# Editing an antibody Fv against an archaeal Roadblock/LAMTOR2 protein

The target is a Roadblock/LAMTOR2 domain-containing protein from a Euryarchaeota archaeon. Its site consists mainly of two helices and their adjoining loops, with hydrophobic side chains bordered by charged ones.

Target sequence: MADVPPVLSVRPQSLTRVSEILSGLRRLPGVDGAALARMDGVMVAQILNRTVDHRRVASVSAGLVQTSNMAAQEIGRREASHTIVATAEGDIVVRQVGEDFALAVILRPEANLGLVLLHIGRASEELRVVLGSAAP

Starting Fv: VH: DVKLVESGGGLVKPGGSLKLSCAASGFTFSSYWMSWVRQTPEKRLEWVAIISSDGDEQYYSDSVKGRFTISRDNAKNTLYLQMSSLKSEDTAMYYCTRIGSFSTGKFGMDYWGQGTSVTVSS VL: DIQMTQSPASLSASVGETVTITCRASGNIDGFLAWYQQKQGKSPQLLVYNANNLADGVPSRFSGSGSGTQYSLKINSLQPEDFGSYYCQHYGVTSSTFGGGTKLEIK

A model of the two together, with the target as the first chain:
């Protein structure tokens, strides 16, 4: 018996809207790429450099969200708002979108992290709306 | 074609109240963050308030915080500005603006209405 | 809060000239800046976003540039329809700040 697709399934017209939002994120000053993954580690959409292993980005992003939420809960907090992986080549911001998705945003070294975080928050809201309306 | 039409401006005495409306058409209103911006008689532009696409977040400039309330009705495609405790320095042309979405990738206030005039005078 | 200092406040120029308007932020805004054009009696219109991207329908004689705290709008080969006022704007998600404006007049 084939498994019923999860409620996390994303319809084709919602994938177009998600890809448009990721492209908008890439156009922000200091942003190099973006990806949206399901919390089970499956890629939904991406605008990433060709040298990046896209499957690996999806699974790592979901794992970072889960681990960050666990860390918050261990000290009596409800959830993490985001995770920042600081590197010499720029920061990576990962955050949960709704209950079921993880957003990763890849920054260049010159990015203004504070301003970009605010805009990522807004993009996450746009994604949440699109992904909520896509669930059958 | 995107259209924003403001209404509700007028003459009001200091301490009075006024409610502005902005009727939106030509786009999916519920997908966009919206804002009110005012232009003083000296032609300076001043941001007044910002509201998220679902209406759950509202932000105000310090000059109006506590006196003005931004709201929206997505079923009616309408943005509102409730103004209370009006002062003479609130005299301005009030513009409804659309904030560019990530779907369009055009950040900033990509569409402006024609404005509605508010005069606060004894 | 970020303050935006726009200069000059007014500018007279002839058709065909090249003009530059500048905007200085009180702190790093790193490209989160827009430019608006307001013709006499009309509402402002988006001209440039993200410091250097032209909005749809804006002629290529307009260009934006800058980084950090310093930004410029350049108008090459000024046309009669370019006269009016110009405003820069820093945008964060939860707040916004406009420059004081530049009135561009025909000489």
């Amino acid at each position: 018996m084939a498994d019923v697709p999860p409620v996390l399934s994303v319809r084709p017209q919602s994938l177009t809207r998600v890809s448009e939002i990721l492209s908008g994120l890439r156009r922000l000053p200091g942003v190099d790429g973006a990806a949206l993954a399901r919390m089970d580690g499956v890629m939904v959409a991406q605008i990433l450099n060709r040298t990046v292993d896209h499957r690996r980005v999806a699974s790592v992003s979901a794992g970072l969200v889960q681990t960050s939420n666990m860390a918050a809960q261990e000290i009596g907090r409800r959830e993490a708002s985001h995770t920042i992986v600081a590197t010499a080549e720029g920061d990576i911001v990962v955050r949960q979108v709704g209950e079921d998705f993880a957003l990763a945003v890849i920054l260049r070294p010159e990015a203004n992290l504070g301003l970009v975080l605010l805009h990522i928050g807004r993009a996450s809201e746009e994604l949440r709306v699109v992904l909520g309306s896509a669930a059958p | 074609d995107v259209k924003l039409v403001e209404s509700g401006g007028g003459l009001v005495k200091p301490g009075g109240s006024l409610k502005l409306s902005c009727a939106a058409s030509g786009f999916t209103f519920s997908s966009y963050w919206m804002s009110w911006v005012r232009q003083t008689p000296e032609k300076r532009l001043e941001w007044v308030a910002i509201i998220s696409s679902d209406g759950d977040e509202q932000y105000y400039s310090d000059s109006v915080k506590g006196r003005f309330t931004i709201s929206r009705d997505n079923a009616k495609n309408t943005l509102y500005l409730q103004m209370s405790s009006l002062k003479s320095e609130d005299t301005a042309m009030y513009y409804c603006t659309r904030i560019g979405s990530f779907s369009t990738g055009k950040f900033g206030m990509d569409y402006w209405g024609q404005g509605t005039s508010v005069t606060v005078s004894s | 809060d970020i303050q935006m200092t726009q200069s000059p406040a007014s500018l007279s120029a002839s058709v065909g000239e090249t003009v530059t308007i500048t905007c200085r932020a009180s702190g790093n805004i790193d490209g989160f800046l827009a430019w608006y054009q307001q013709k006499q009696g009309k509402s402002p219109q988006l001209l440039v976003y993200n410091a250097n991207n032209l909005a749809d329908g804006v002629p290529s004689r307009f260009s934006g540039s800058g980084s950090g705290t310093q930004y410029s709008l350049k108008i090459n080969s000024l046309q009669p329809e370019d006269f009016g006022s110009y405003y820069c704007q820093h945008y964060g998600v939860t707040s916004s700040t406009f420059g004081g404006g530049t009135k561009l007049e025909i000489k």

All structures and outcomes here are computed, not measured, with each edit judged by its predicted interface. Numbering runs sequentially along each chain. Binder residues carry a VH or VL label, and unlabelled residues belong to the target.

In the starting model, VH Phe102 of CDR-H3 nestles between the helices, while VL Phe32 of CDR-L1 covers Pro29, Leu115, Val116 and His119.

## 1. VH S31Y

VH S31Y outperforms the starting design in silico. The serine in CDR-H1 has no stable partner, whereas tyrosine reaches Arg17 and Val129, and VH Ser53 gains a hydrogen bond to Glu125. The larger side chain probably helps by bridging the helices. This candidate becomes the current lead.

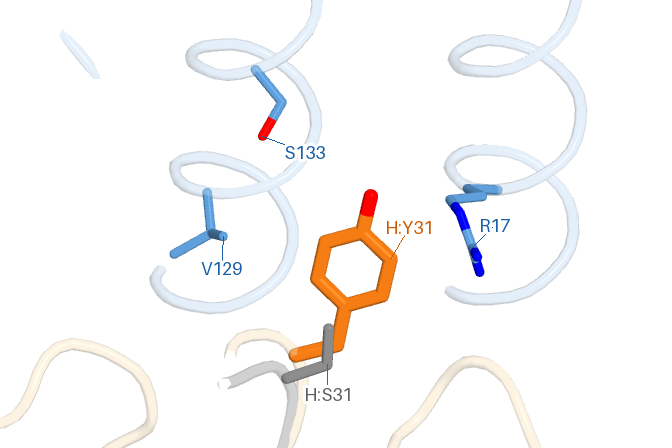
VH S31Y beside Arg17 and Val129, with the old side chain gray, the new one orange and target residues blue. Each close-up shows one of several predicted models, with close polar atoms joined by dashes; the text counts only contacts that most of the models share.

## 2. VL F32P

VL F32P is predicted to be severely damaging. It removes the ring covering Pro29, Leu115, Val116 and His119, and no reliable binding pose emerges. Proline probably cannot span that patch and may also distort CDR-L1.

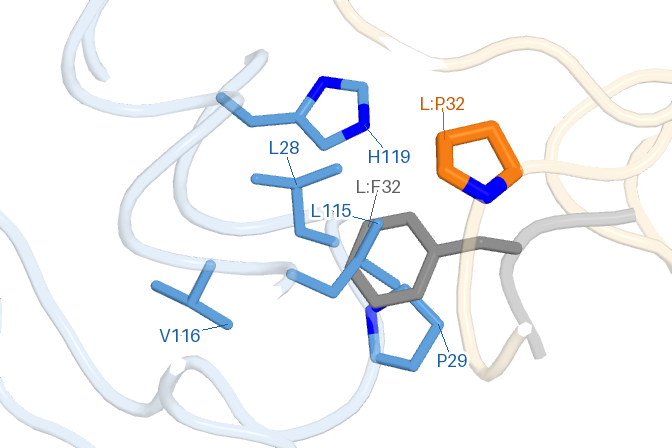
VL F32P with Pro29, Leu115, Val116 and His119.

## 3. VH S52T + S53D

The calculation strongly disfavors VH S52T + S53D, leaving the Fv's placement uncertain. In the current lead's CDR-H2, VH Ser52 grazes Glu125 and VH Ser53 hydrogen-bonds to it. An aspartate facing that glutamate could be repelled, although the threonine's effect cannot be separated out.

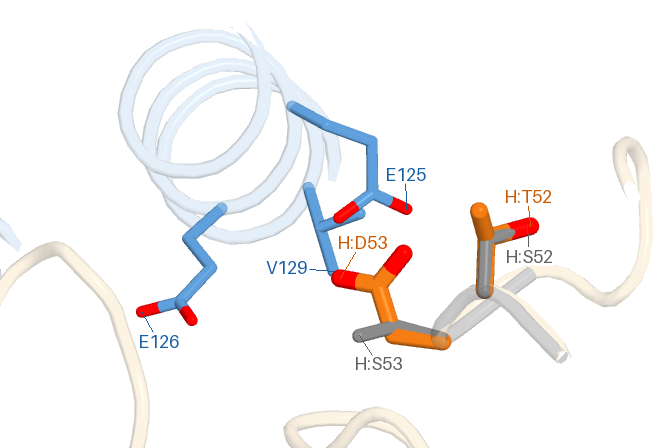
VH S52T + S53D overlaid on the earlier pose, near Glu125, Glu126 and Val129.

## 4. VH D54E + VL D30Y + N50R + Y91F

VH D54E + VL D30Y + N50R + Y91F gives a much poorer predicted binder, with no dependable pose. In the current lead, VH Asp54 pairs with Arg128 but lies near Glu125, and VL Tyr91 rests on His119. VL Asp30 hydrogen-bonds to Asn112, and VL Asn50 to the Arg27 backbone. Disturbing those bonds, or placing an arginine beside Arg27, may contribute.

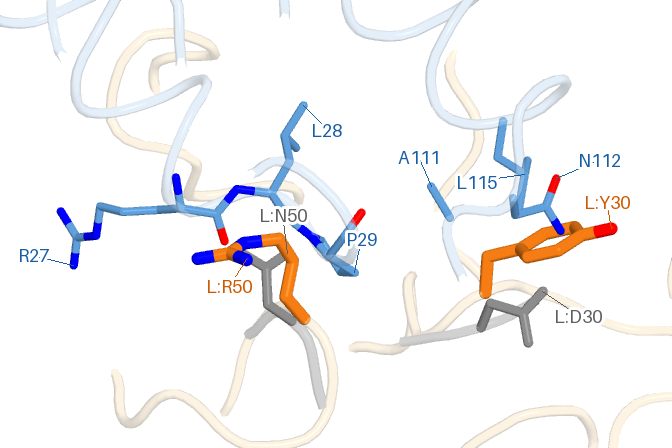
VL D30Y + N50R superimposed on the earlier pose, near Arg27, Pro29 and Asn112.

## 5. VH G105L + VL F32Y

VH G105L + VL F32Y underperforms badly in silico. VH Gly105 only brushes Gly24 and Arg27, while leucine lies against Arg27. VL Tyr32 gives up Val116 but hydrogen-bonds to the Pro29 backbone. These contacts do not explain the drop; possibly CDR-H3 needs glycine's flexibility.

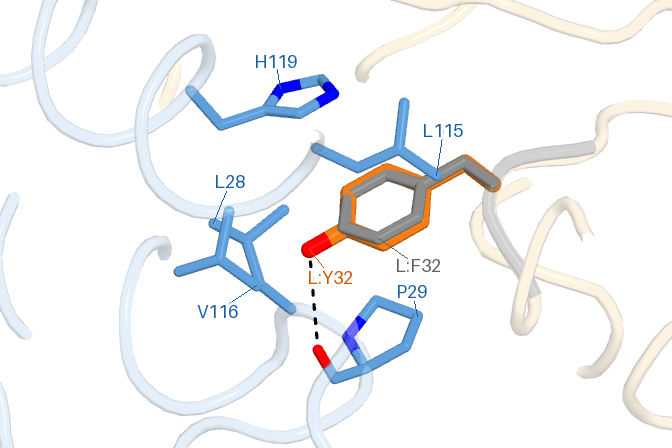
VL F32Y among Pro29, Leu115, Val116 and His119.

## 6. VH Y31L + S103Y + VL I29N + G92D

VH Y31L + S103Y + VL I29N + G92D is predicted to impair binding sharply. VH Tyr103 reaches Ile21 and Val130, and VL Asp92 meets Leu118, where their predecessors made only glancing contact. VL position 29 stays marginal. However, VH Leu31 nearly lets go of Arg17 and Val129, and hydrogen bonds from VH Ile99 to Arg122 and VL Asp30 to Asn112 disappear. Those losses, plus a charge against leucine, may outweigh the added packing.

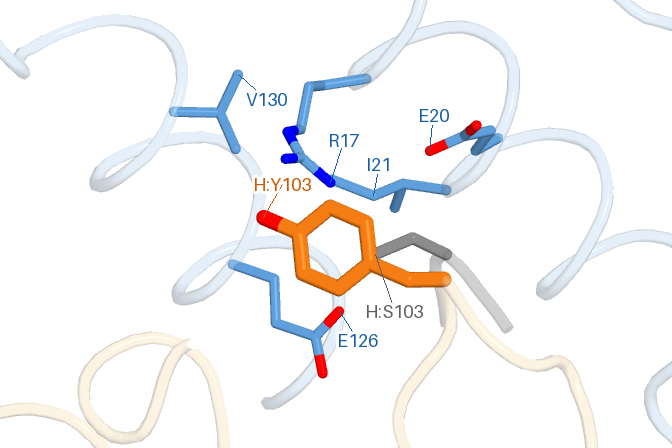
VH S103Y with Arg17, Glu20, Ile21, Glu126 and Val130.

## 7. VH S52P + VL Y91F

VH S52P + VL Y91F is heavily disfavored by the calculation, and the complex is poorly defined. VH Ser52 hardly contacts Glu125, so proline might act through the shape of CDR-H2. Alternatively, VL Tyr91, which leans on His119, may need its hydroxyl.

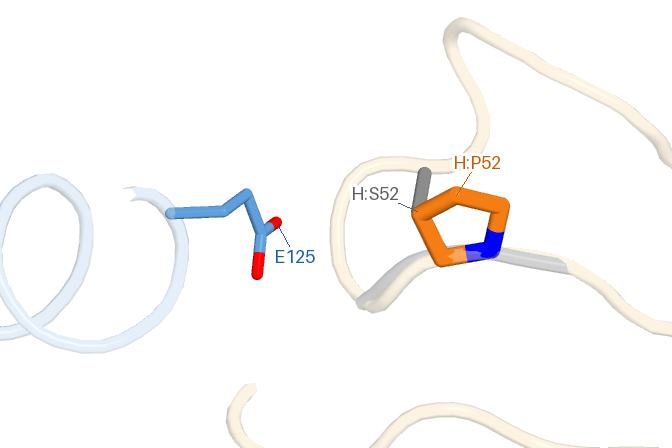
VH S52P placed on the earlier pose beside Glu125.

## 8. VH Y31D + G105D + VL F32M + Y91Q

Predicted binding falls steeply with VH Y31D + G105D + VL F32M + Y91Q, and no trustworthy pose remains. The edits strip aromatic rings from Arg17 and Val129, from the Pro29 patch and from His119, and replace the CDR-H3 glycine. Lost packing is a plausible cause, but no edit can be singled out.

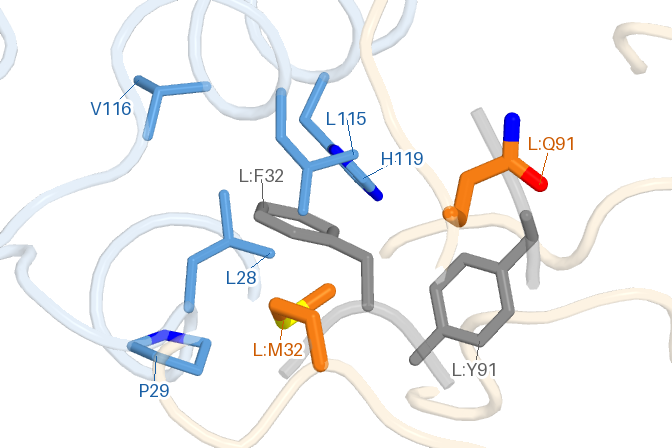
VL F32M + Y91Q near Pro29, Leu115, Val116 and His119.

## 9. VH W33R + VL I29Q + G31D + F32S

VH W33R + VL I29Q + G31D + F32S is predicted to be highly damaging, yielding no convincing complex. VH Trp33 lies against Arg122 and hydrogen-bonds to Glu125, so arginine there could bring like charges together. Serine would probably uncover the patch beneath VL Phe32. VL Ile29 and VL Gly31 have little direct contact to lose.

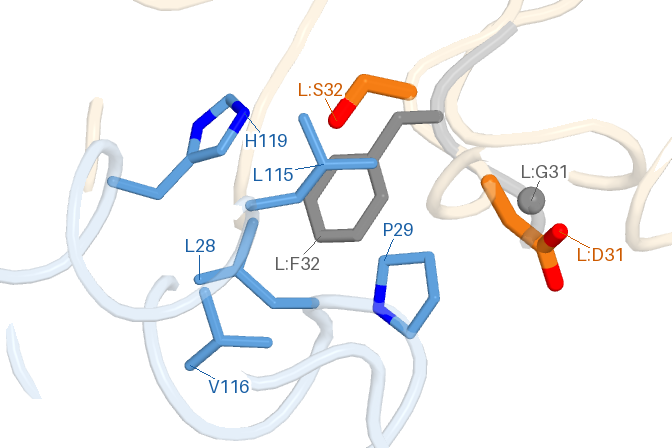
VL G31D + F32S overlaid on the earlier pose, near Pro29, Leu115 and His119.

## 10. VH F102L + S103D + VL Y91S + G92D

In silico, VH F102L + S103D + VL Y91S + G92D greatly underperforms the current lead and finds no settled pose. VH Phe102 fills a pocket lined by Ile21, Gly24, Leu25, Leu28, His119, Arg122, Ala123 and Glu126, which leucine may underfill. The candidate also removes a ring from His119 and adds acids near Glu20 and Leu118, so the cause stays ambiguous.

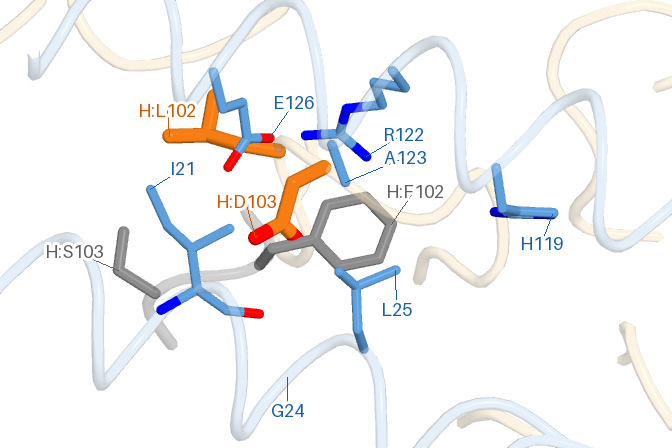
VH F102L + S103D set on the earlier pose, among Ile21, Leu25, Arg122 and Glu126.

## 11. VH S53I + D54T

VH S53I + D54T is predicted to improve binding. VH Ile53 trades serine's hydrogen bond to Glu125 for a backbone one and presses against Glu125 and Glu126. VH Thr54 forfeits the Arg128 salt bridge but hydrogen-bonds to Glu125, where aspartate presented a like charge. Elsewhere, VL Val93 gains contact with Arg122 as VH Ile99 loses its backbone bond there.

Less repulsion and more packing probably explain the gain, though neither edit is isolated. Both join VH S31Y in the current lead.

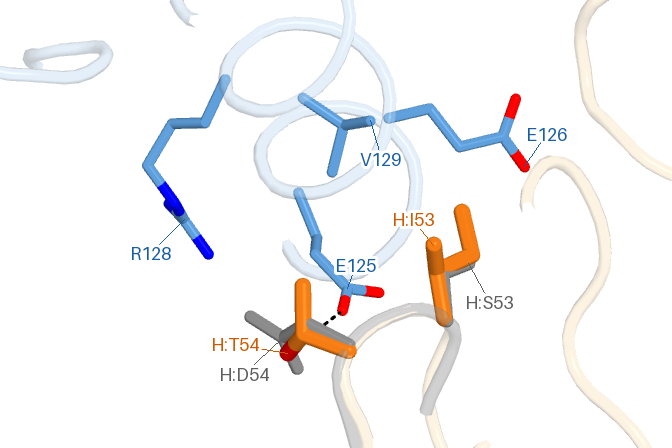
VH S53I + D54T with Glu125, Glu126, Arg128 and Val129.

## 12. VL G92T

VL G92T makes a far poorer predicted binder. The CDR-L3 glycine skims Leu115, Leu118 and His119. Threonine settles against Leu115, but VH Thr54 loses its backbone hydrogen bond to Glu125. A side chain here may strain the loop or shift the Fv, which would also fit the candidates carrying VL G92D.

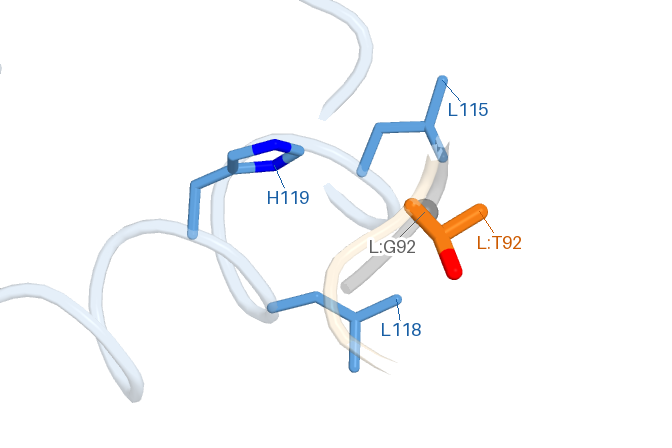
VL G92T beside Leu115, Leu118 and His119.

## 13. VH S103A + F107Y + VL F32Y + V93M

The calculation disfavors VH S103A + F107Y + VL F32Y + V93M by a wide margin. VH Ala103 meets Arg17 and Glu20, while VH Tyr107 and VL Tyr32 add hydrogen bonds to the Gly24 and Pro29 backbones, respectively. However, VL Met93 lacks valine's His119 contact, and VL Tyr49 and VL Asn50 lose their bonds to Arg27. The new contacts may come at the expense of how VL sits.

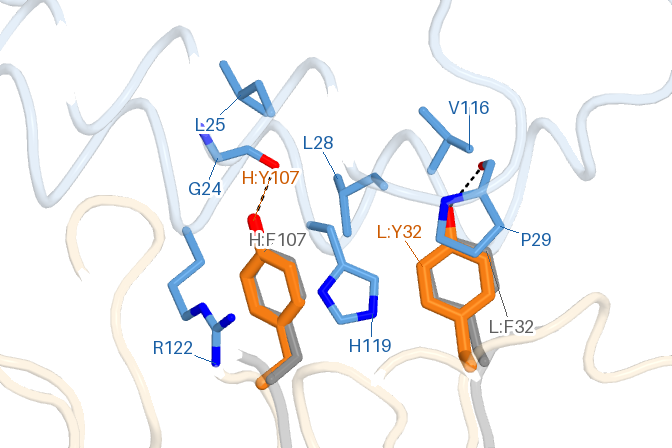
VH F107Y + VL F32Y near Gly24, Leu28, Pro29 and His119.

## 14. VH S103A

VH S103A alone is predicted to be tolerated, with essentially no change. Alanine rests on Arg17 and Glu20, which serine only grazes, so the hydroxyl seems dispensable. That points to the other edits, or their combination, in candidate 13. The current lead keeps serine.

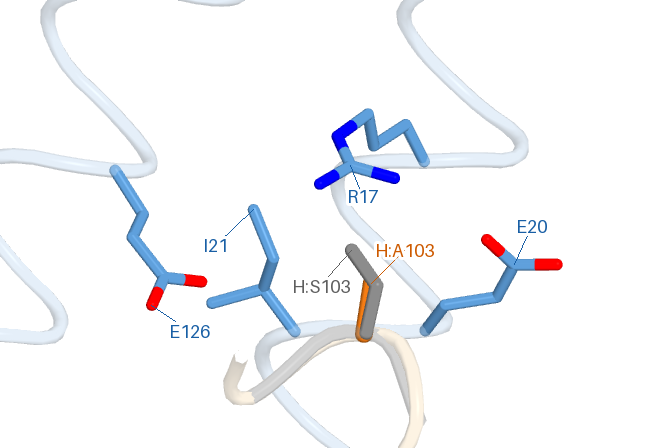
VH S103A with Arg17, Glu20, Ile21 and Glu126.

## 15. VH Y31N + F102Y + F107R + VL G31N

VH Y31N + F102Y + F107R + VL G31N is predicted to impair binding severely, and its pose is unreliable. VH Tyr102 would push a hydroxyl into a largely hydrophobic pocket, and VH Arg107 would put charge where phenylalanine covers Gly24 and Leu28. Either could hurt, as could taking VH Tyr31 off Arg17 or enlarging VL Gly31 beside Pro29.

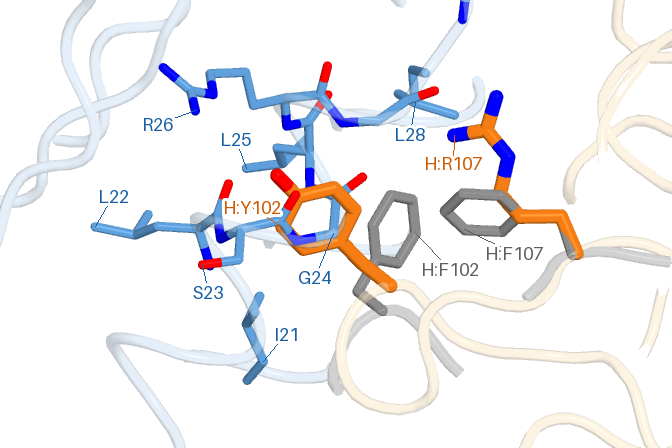
VH F102Y + F107R superimposed on the earlier pose, near Ile21, Gly24, Leu25 and Leu28.

## 16. VL F32G

VL F32G underperforms drastically in silico, with no credible pose. Glycine leaves no side chain to cover Pro29, Leu115, Val116 and His119. Together with the proline result, this suggests that the patch needs a large ring.

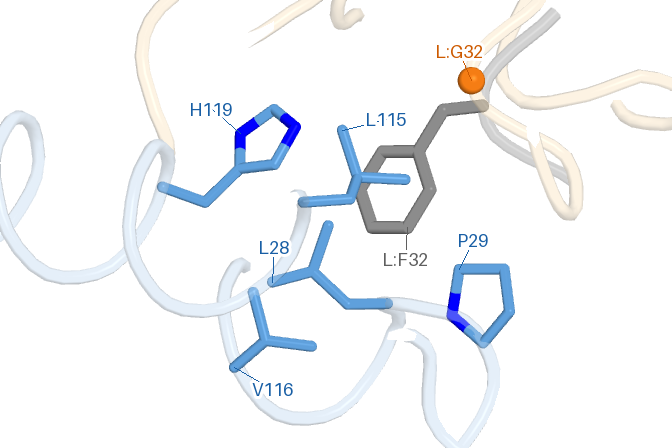
VL F32G with Pro29, Leu115, Val116 and His119.

## 17. VH I99V + S103A + VL F32Y + Y49Q

VH I99V + S103A + VL F32Y + Y49Q is predicted to be advantageous and becomes the current lead. VL Tyr32 keeps most of phenylalanine's packing, swaps Val116 for Leu28 and hydrogen-bonds to the Pro29 backbone. VH Ala103 again meets Arg17 and Glu20, and VH Ser101 gains a hydrogen bond to Glu126. VH Val99, like isoleucine, scarcely reaches Arg122, while framework VL Gln49 gives up tyrosine's bond to Arg27.

No single edit earns the credit: VH S103A is neutral alone, and VL F32Y also appears in strongly disfavored candidates.

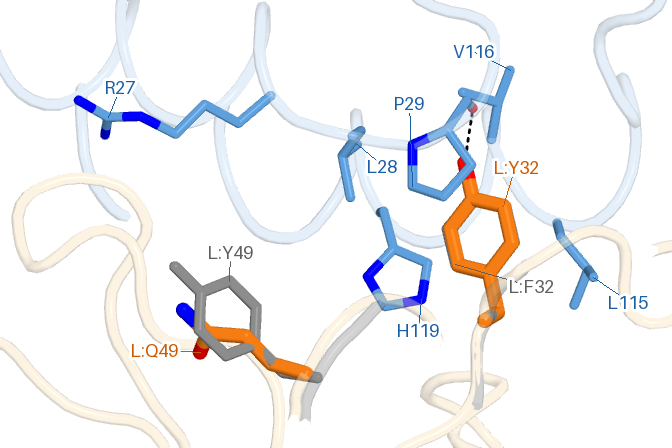
VL F32Y + Y49Q near Arg27, Leu28, Pro29, Leu115 and His119.

## The resulting design

Candidate 17 is the best overall and a far better predicted binder than the start, with a confidently modelled interface. It carries VH S31Y + S53I + D54T + I99V + S103A and VL F32Y + Y49Q.

Final Fv: VH: DVKLVESGGGLVKPGGSLKLSCAASGFTFSYYWMSWVRQTPEKRLEWVAIISITGDEQYYSDSVKGRFTISRDNAKNTLYLQMSSLKSEDTAMYYCTRVGSFATGKFGMDYWGQGTSVTVSS VL: DIQMTQSPASLSASVGETVTITCRASGNIDGYLAWYQQKQGKSPQLLVQNANNLADGVPSRFSGSGSGTQYSLKINSLQPEDFGSYYCQHYGVTSSTFGGGTKLEIK

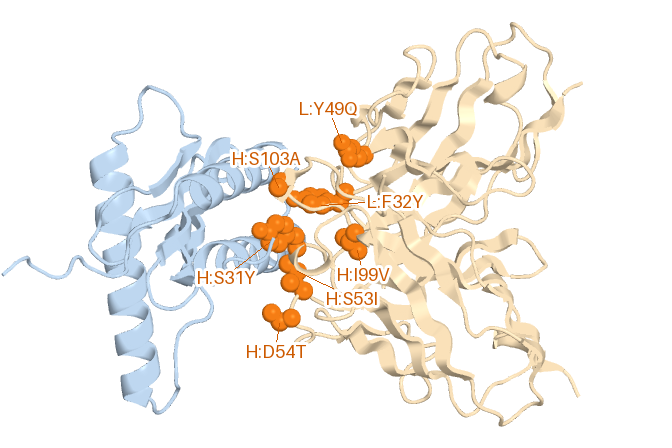
The final complex, with the target pale blue, the binder pale orange and side chains that differ from the start as orange spheres.

## What this target wants

The predictions favor an aromatic core: VH Phe102 between the helices, VH Phe107 over Gly24 and Leu28, VH Trp33 on Arg122, VL Tyr91 on His119, and phenylalanine or tyrosine at VL position 32. Only the last position is probed by single edits, so the case for the others rests on contacts and combined edits.

Around that core, they favor tyrosine at VH position 31 to reach Arg17 and Val129, and uncharged packing and hydrogen-bonding residues at VH positions 53 and 54, facing Glu125. VL Asp30 and VL Asn50 supply hydrogen bonds to Asn112 and the Arg27 backbone.

They argue against removing the ring at VL position 32 or adding a side chain at VL Gly92 and, less certainly, against replacing VH Gly105 or placing acids near Glu125 and Glu126. An added contact is no guarantee of better predicted binding, especially when hydrogen bonds vanish elsewhere.